The target is an arylesterase from Clostridiaceae, a type of enzyme that hydrolyzes aromatic esters.

Target sequence: MKIVCIGDSITFGYGVQSNENWINILNDKLNITFINRGLNGDTSSGMLFRSYEDIIKLKPNGVIIMGGTNDFLMNYAYNKTLENITYISKEVMNYNIKVYIGIQPPTYPEVAKTFWDPYVNYEEVNIKIHNYRKNIIQFCKNKGIKFFDFFTLFNEHKNEWDSLYVDGIHPSAKGHKLISEEIIFSRL

Starting design, an 86-residue minibinder: SEVRDRLEFYAERFEELVELRFERFVEDARNGDPDEAYRYFMIDIKSMLAAYDPDDIRDVIDDDDEDNEDLKDKLRLILALIELLN

Predicted starting complex, target first:
């Protein structure tokens, strides 16, 4: 069984060692092949552009799609992100590939502004993720698509955010482990 | 080659998605804030252009054995956009 993971730097595993990213943790713990197609800095538009080459051409049994953080960091409208992610999902489903949606963790605003652009409103980024989350969940329910809600997961662990992030945007090794455990617990 | 075939696919996909995004941009500019609509359109374009390696594009353009002039014209435009919008 082969699952492609398409996304941005959170999927790529920026800031952690290869064996620490959530995809390689899954490869170690499950009898399933997970293929990392994360791309640092990518947007939902870039993901849509490369979706045929990076998902469909590989002929996987399934795909985990997680994107939009960079969209919101650039103040892109959450409804346009939603359109892009649902477009990828529908395109992929036409090839009998099972779709899973990952909903990205929030930013940690106090830390993100010290490591990244301080003029970005990271609280507003989190509002956009929240609005995207509400709409993508509805899409998932309407299409029978399983989703993993890392936004809610990380907010439930807010007292641990100092250990869950490397720089206020990217999960630490512990944050990646938390992501992998949610996927394992939820079962594919 | 595999690189050449990938570039042909991406050139066609770029054209298709740019047309859809431009139509959406015009609609958004008419019904809302044109500066904001333009910024979203430019994010979309730059995101697509980031998938290209300019050296691969140049290799196809400069290949005397490649007969598809339409493909070369598309790739010349894409290369020019990459250089302009960097």
């Amino acid at each position: 069984m082969k699952i492609v993971c398409i996304g941005d730097s959170i999927t790529f595993g920026y800031g952690v060692q290869s064996n620490e990213n959530w995809i390689n943790i899954l490869n170690d713990k499950l009898n399933i092949t997970f293929i990392n197609r994360g791309l640092n800095g990518d947007t939902s538009s870039g993901m849509l552009f490369r979706s045929y080459e990076d998902i469909i051409k590989l002929k996987p049994n399934g795909v985990i799609i997680m994107g939009g953080t960079n969209d919101f960091l650039m103040n892109y409208a959450y409804n346009k992100t939603l359109e892009n992610i649902t477009y990828i999902s529908k395109e992929v489903m036409n090839y009998n590939i099972k779709v899973y949606i990952g909903i990205q963790p929030p930013t940690y605003p106090e830390v993100a502004k010290t490591f990244w652009d301080p003029y970005v409103n990271y609280e507003e980024v989190n509002i956009k993720i929240h609005n995207y989350r509400k709409n993508i969940i509805q899409f998932c329910k309407n299409k029978g698509i399983k989703f993993f809600d890392f936004f809610t997961l990380f907010n439930e662990h807010k007292n641990e955010w100092d250990s869950l992030y490397v720089d206020g945007i990217h999960p630490s090794a512990k944050g990646h482990k938390l992501i992998s455990e949610e996927i394992i617990f939820s079962r594919l | 080659s595999e690189v050449r075939d990938r570039l042909e696919f991406y050139a066609e996909r770029f054209e298709e998605l740019v047309e859809l995004r431009f139509e959406r941009f015009v609609e958004d500019a008419r019904n809302g804030d044109p500066d904001e609509a333009y910024r979203y359109f430019m994010i979309d374009i730059k995101s697509m252009l980031a998938a290209y390696d300019p050296d691969d594009i140049r290799d196809v353009i400069d290949d005397d054995d490649e007969d598809n002039e339409d493909l070369k014209d598309k790739l010349r435009l894409i290369l020019a956009l990459i250089e302009l919008l960097n």

The site on the target is mostly helical. One stretch contributes S45, G46, L48, F49, R50, S51, E53 and K57, and another contributes K80, E83, N84, Y87 and E91. M74, also in a helix, and the loop residues L39, D42, T43, N75, Y76 and A77 complete the surface. The binder faces it mainly with its first two helices.

None of the binders described here has been made or assayed, and all structures and effects on binding are predictions. Each mutant is built on the running best, initially the starting design, and compared with it. Every replacement is in the binder.

## Mutant 1: R6K/F9Y/R13L/I43V

R6K/F9Y/R13L/I43V is predicted to impair binding severely. In the starting design, binder R13 hydrogen bonds to target S51 and the backbone of L48 and F49, lies against F49, and forms a salt bridge with E91. Binder R6 and F9 touch target E53, while I43 rests on target M74 and Y76. The mutant cannot be placed reliably on the target. Leucine cannot reproduce the polar bonds of arginine, making R13L a plausible cause, though it is not isolated here.

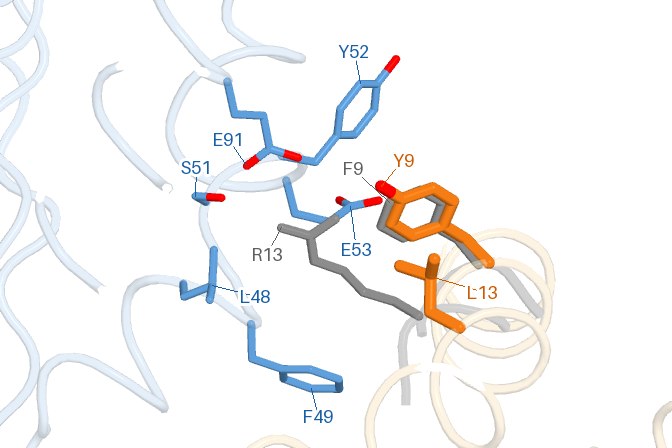
R13L and F9Y are overlaid on the earlier pose near target F49, S51, E53 and E91, with old side chains in gray, new ones in orange and target residues in blue. The close-ups each come from a single predicted structure, whose polar contacts are dashed; some don't hold up in repeat predictions, and the text doesn't count them.

## Mutant 2: E15D/Y40D/I43L/M48A

E15D/Y40D/I43L/M48A is expected to reduce affinity greatly. In the running best, helix 2 lays Y40 against target Y76, A77 and K80, I43 against M74 and Y76, and M48 against F49; binder E15 has no lasting contact. No dependable complex emerges for the mutant. Removing so much nonpolar surface at once may be responsible, but no single replacement can be blamed.

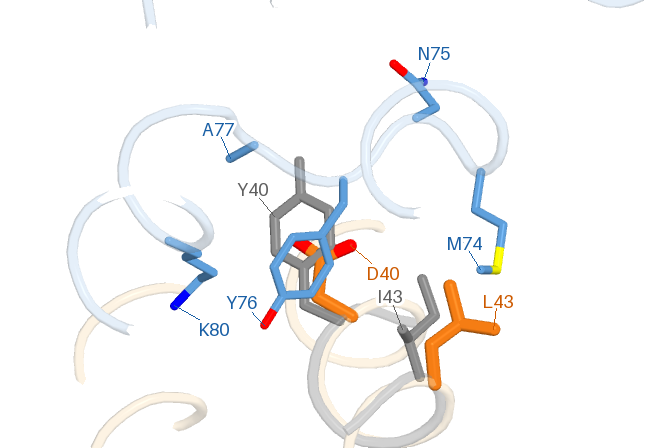
Y40D and I43L are superimposed on the earlier pose beside target M74, Y76, A77 and K80.

## Mutant 3: A51Q

A51Q is predicted to strengthen binding substantially. The alanine, on helix 2, touches only target F49. Glutamine keeps that contact, extends over target G46 and hydrogen bonds to D42. A longer side chain probably fills space that alanine leaves open, although this result does not separate the value of packing from that of the hydrogen bond. A51Q is carried forward in the new running best.

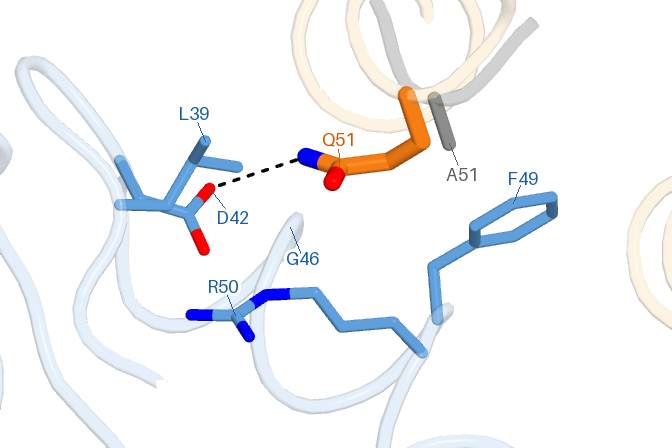
A51Q is shown with target D42, G46, F49 and R50.

## Mutant 4: R13Y

R13Y is computed to be highly unfavorable. The helix 1 arginine links the target backbone at L48 and F49 with S51 and E91, whereas tyrosine finds no stable partner and the binder shifts on the target. A rigid, neutral ring apparently cannot stand in for a flexible, positively charged hydrogen bond donor. R13 stays.

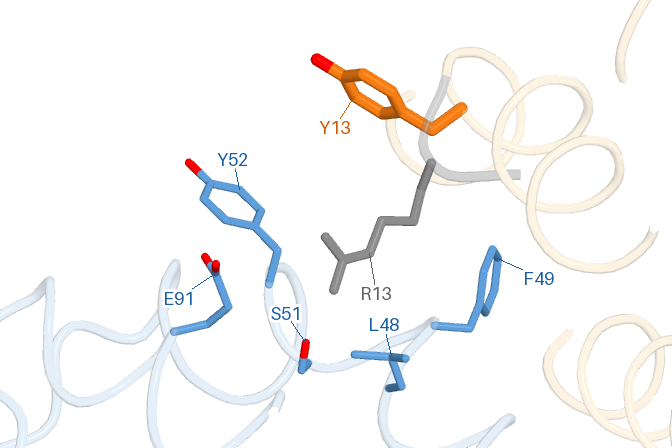
R13Y appears beside target L48, F49, S51 and E91.

## Mutant 5: L20A

With L20A, binding is predicted to weaken sharply. Binder L20, on helix 1, only grazes target Y87, yet the alanine mutant has no reliable docked position. That marginal contact does not explain the loss. Leucine may instead support the binder's own fold or neighboring side chains, and it is retained.

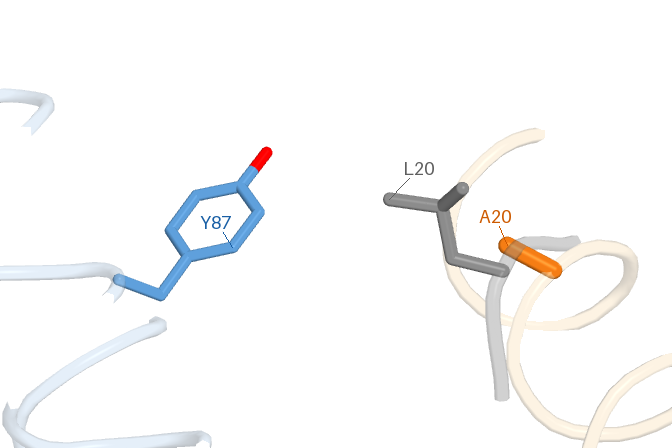
L20A is laid onto the earlier pose next to target Y87.

## Mutant 6: R13H/L17E/R21K/D44R

R13H/L17E/R21K/D44R is expected to cause a large reduction in affinity. Besides the R13 network, it alters L17, which lies on target L48 and F49; R21, which hydrogen bonds to target N84; and D44, which bonds to target S45 and Y76. The resulting complex is too uncertain to read. A shorter side chain at 13, a charge against nonpolar surface at 17 and a reversed charge at 44 could all contribute.

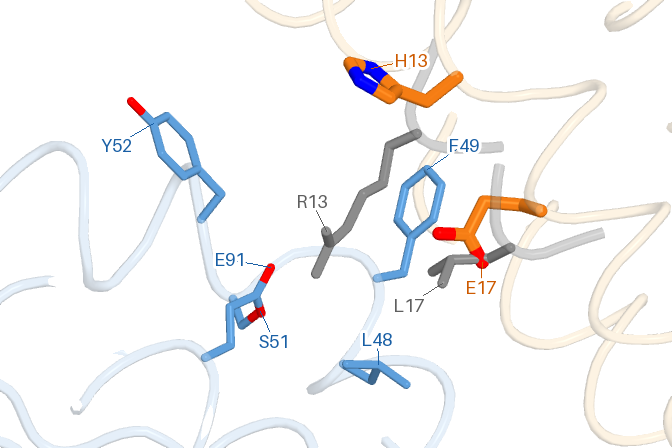
R13H and L17E are drawn on the earlier pose with target L48, F49, S51 and E91.

## Mutant 7: F9N/R39E/Y52F/E66D

F9N/R39E/Y52F/E66D is predicted to improve binding. On helix 1, position 9 trades packing against target Y52 for contact and a hydrogen bond with target E53. On helix 2, R39E gives up hydrogen bonds to the target backbone at M74 and N75 and gains no steady partner. Binder loop residue 52 still touches target F49 without its hydroxyl, and loop residue 66 stays out of the interface.

An amide suits the acidic E53, but the gain cannot be assigned to any one change. All four replacements join A51Q in the running best.

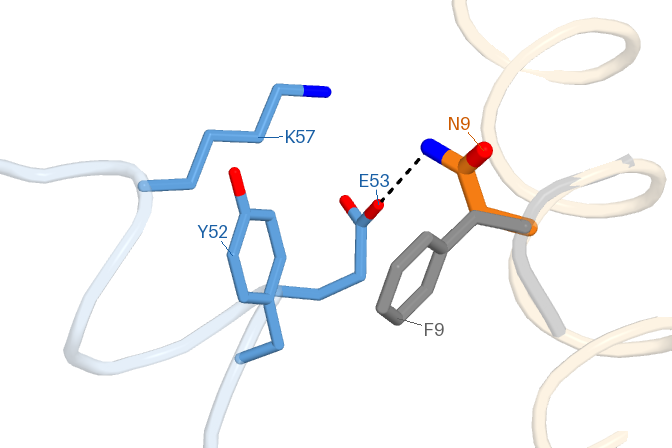
F9N is shown near target Y52, E53 and K57.

## Mutant 8: R21F/E27D/Q51N/L85F

R21F/E27D/Q51N/L85F leaves predicted affinity about the same. Binder F21 loses the arginine's bond to target N84 and settles against S45 and L48, while binder R24 takes over N84. The shorter N51 keeps target F49 but no longer reaches D42 or G46. Binder positions 27 and 85 have no persistent contact. Gains and losses may cancel, or each may be small; the mutant is not carried forward.

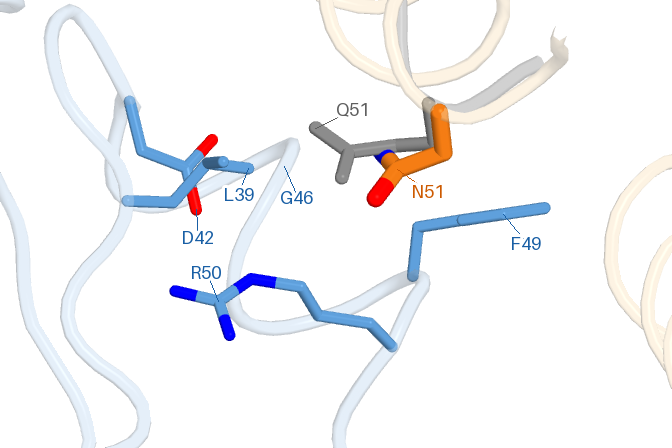
Q51N is pictured with target D42, G46 and F49.

## Mutant 9: I43R

I43R is predicted to weaken binding markedly. The helix 2 isoleucine lies against target M74 and Y76. Arginine still touches Y76 and hydrogen bonds to the M74 backbone, but Y76 loses its bond from binder R24 and its packing with binder D44. This patch seems to prefer a compact nonpolar side chain, and the new backbone bond does not appear to compensate. I43 is kept.

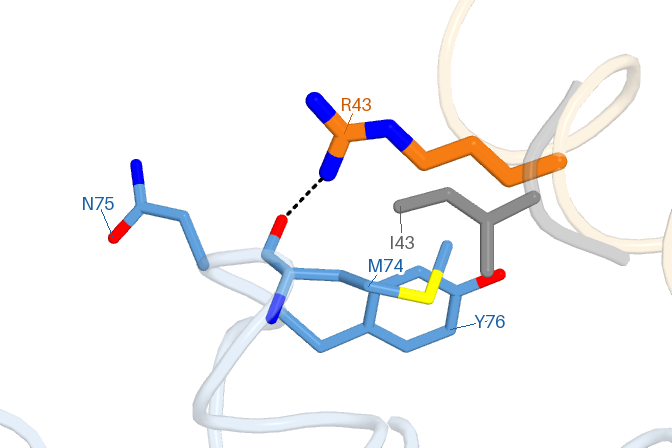
I43R is shown against target M74, N75 and Y76.

## Mutant 10: Q51L

Q51L is computed to be roughly neutral. Leucine gives up the hydrogen bond to target D42 and the contact with G46, and rests on F49 and R50. The D42 bond therefore looks replaceable, suggesting that glutamine's advantage over alanine comes largely from covering more of the surface around F49. The running best keeps Q51.

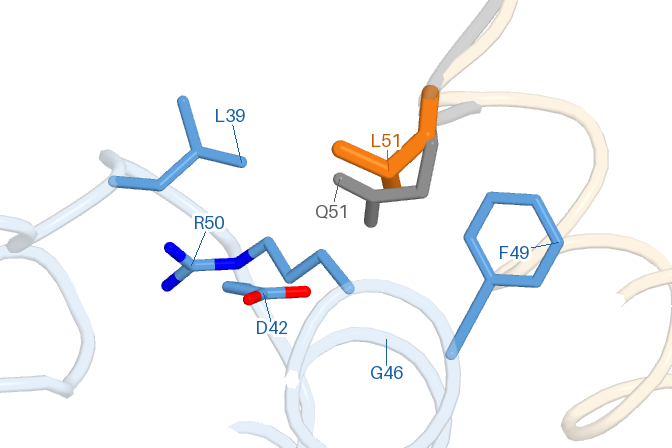
Q51L appears with target D42, G46, F49 and R50.

## Mutant 11: R13L/D28W/I43M/Q51M

Affinity is expected to fall steeply with R13L/D28W/I43M/Q51M. The replacements remove the R13 side chain's polar network and the charge that pairs binder D28 with target K80, and put methionines at two packing positions on helix 2. The mutant has no trustworthy modelled placement. The result fits the other losses on replacing R13, though the accompanying changes may add to it.

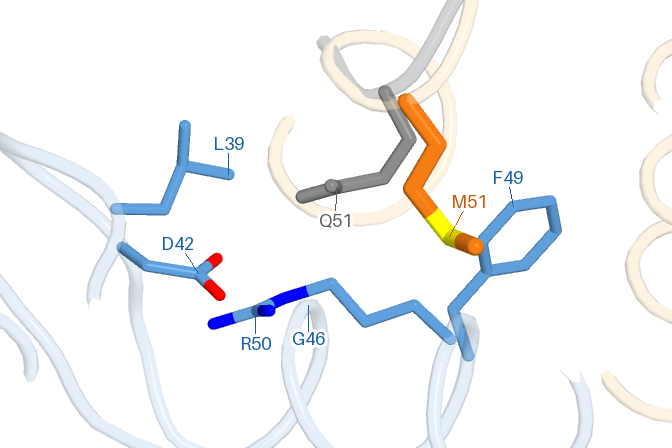
Q51M is overlaid on the earlier pose near target D42, G46, F49 and R50.

## Mutant 12: D28R

D28R is predicted to impair binding greatly. The helix 1 aspartate forms a salt bridge with target K80. Arginine pairs with target E83 instead but puts positive charge beside K80, and binder R21 now lies near that lysine too. Crowding of like charges is a likely cause, apparently outweighing both the E83 pairing and a new salt bridge from binder D44 to K80. D28 remains.

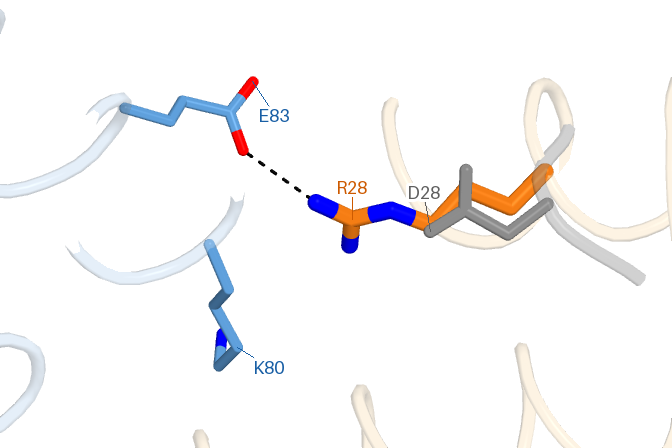
D28R is shown with target K80 and E83.

## Mutant 13: Y40D

Y40D is expected to have little effect on affinity. The helix 2 tyrosine covers target Y76, A77 and K80. Aspartate loses A77, keeps the other contacts and adds a salt bridge with K80, so charge pairing may make up for the missing ring. This suggests that Y40D alone does not account for mutant 2, although the background differs. The running best retains Y40.

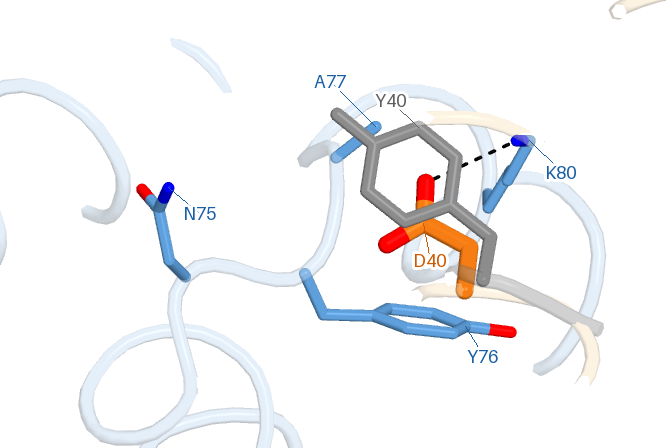
Y40D sits beside target Y76, A77 and K80.

## Mutant 14: M48L

M48L is computed to be unfavorable. Both side chains touch target F49 from helix 2, but with leucine, binder F14 loses contact with F49 and binder S47 no longer rests on target S45. Leucine's particular shape may disturb the neighboring packing even though the position stays hydrophobic. Methionine is kept.

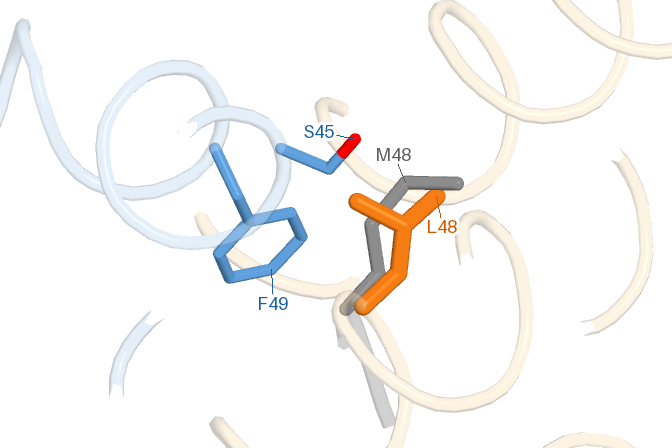
M48L is drawn with target S45 and F49.

## Mutant 15: N9Y/R21F/Y38L/I43L

Predicted binding is essentially unchanged by N9Y/R21F/Y38L/I43L. Binder Y9 leaves target E53 for target Y52, and F21 again lies on target S45 and L48 as binder R24 picks up N84. Binder L43 preserves the contacts with target M74 and Y76, consistent with a preference for aliphatic side chains there, while position 38 stays off the interface. None of these replacements is adopted.

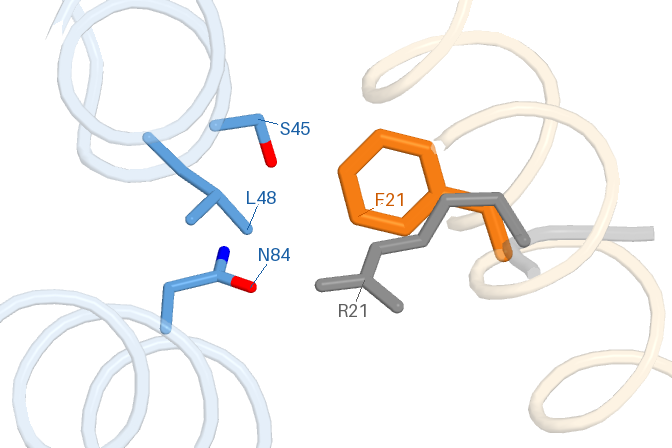
R21F is shown among target S45, L48 and N84.

## Mutant 16: L20M/R21F/M48I/Q51H

L20M/R21F/M48I/Q51H is predicted to bind about as well as the running best. Binder M20 meets target Y87 more fully, F21 touches target L48, and I48 stays on target F49. Binder H51 hydrogen bonds to target D42 and the G46 backbone while covering G46, F49 and R50. Elsewhere, binder R6 and F14 lose their contacts. Isoleucine at 48 may be tolerated, or its cost may be offset by the other changes. The running best stands.

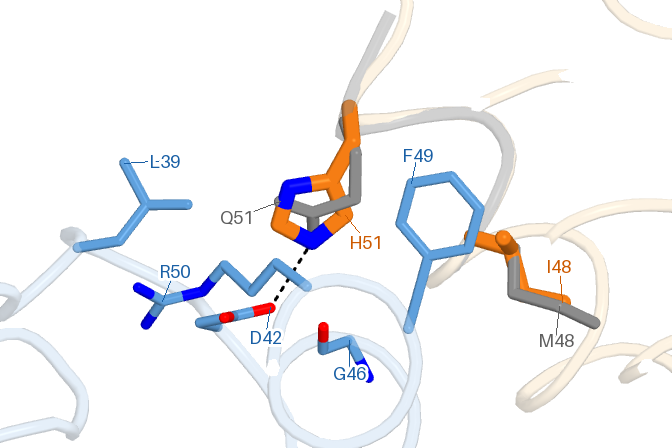
Q51H and M48I appear with target D42, G46, F49 and R50.

## Mutant 17: D28W/Y40I/D44L/S47T

D28W/Y40I/D44L/S47T is computed to be strongly unfavorable. In the running best, D28 pairs with target K80, Y40 lies across Y76, A77 and K80, D44 hydrogen bonds to S45 and Y76, and S47 bonds to T43. How the mutant would sit is unresolved. Exchanging both aspartates for hydrophobic residues plausibly leaves polar target groups unpartnered, but the individual effects are unknown.

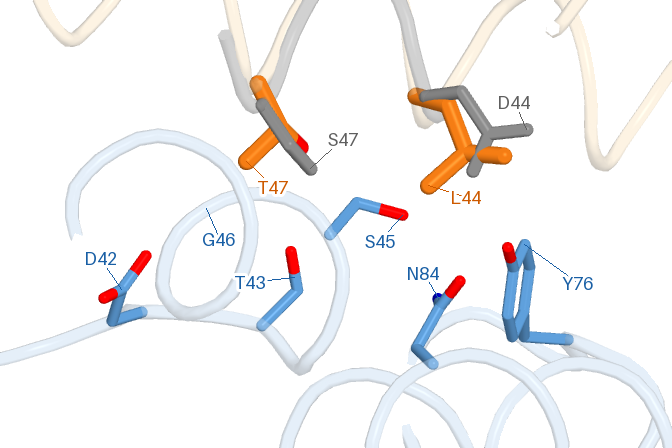
D44L and S47T are placed on the earlier pose near target T43, S45 and Y76.

## Mutant 18: N9K

N9K is expected neither to enhance nor to reduce affinity appreciably. Lysine still touches target E53 but loses the hydrogen bond and forms no salt bridge, while binder R6 leaves E53 to pair with target D54. The asparagine's bond thus seems dispensable, another reason not to credit F9N alone for mutant 7. N9K is not carried forward.

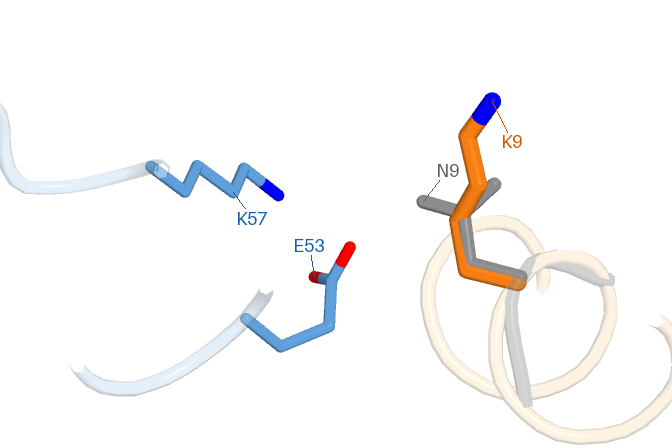
N9K is shown beside target E53 and K57.

## The resulting design and the target's preferences

The best design overall is mutant 7, which carries F9N/R39E/A51Q/Y52F/E66D relative to the start and is predicted to bind much more strongly.

Final sequence: SEVRDRLENYAERFEELVELRFERFVEDARNGDPDEAYEYFMIDIKSMLAQFDPDDIRDVIDDDDDDNEDLKDKLRLILALIELLN

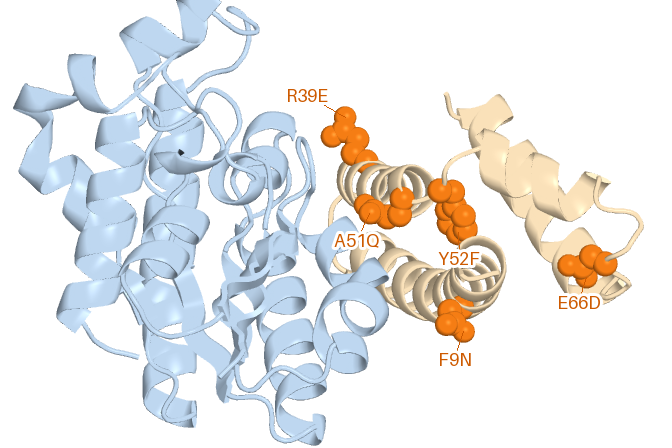
The whole final complex shows the target in pale blue and the binder in pale orange, with side chains that differ from the start as orange spheres.

The predictions favor a binder that surrounds target F49, here with Y10, F14, L17, M48 and F52, and anchors beside it with R13. That arginine joins the target backbone, S51 and E91, and every mutant lacking it fares far worse. At binder position 51 they favor more bulk than alanine: glutamine gives the only gain traced to a single replacement, leucine does about as well, and asparagine and histidine are tolerated in combinations. Methionine is preferred to leucine at binder position 48.

Across the rest of the site, the predictions favor an aliphatic residue at 43 against target M74 and Y76, aspartate at 28 opposite target K80, and a sizeable hydrophobic residue at 20. Keeping the polar D44 and S47 is prudent, although neither is varied alone. Binder positions 9, 21 and 40 allow more freedom, with both polar and aromatic side chains appearing in comparable designs. The changes to avoid, as computed, are replacing R13, trimming L20 to alanine, and placing arginine at 28 or 43, even where it appears to gain a salt bridge or hydrogen bond.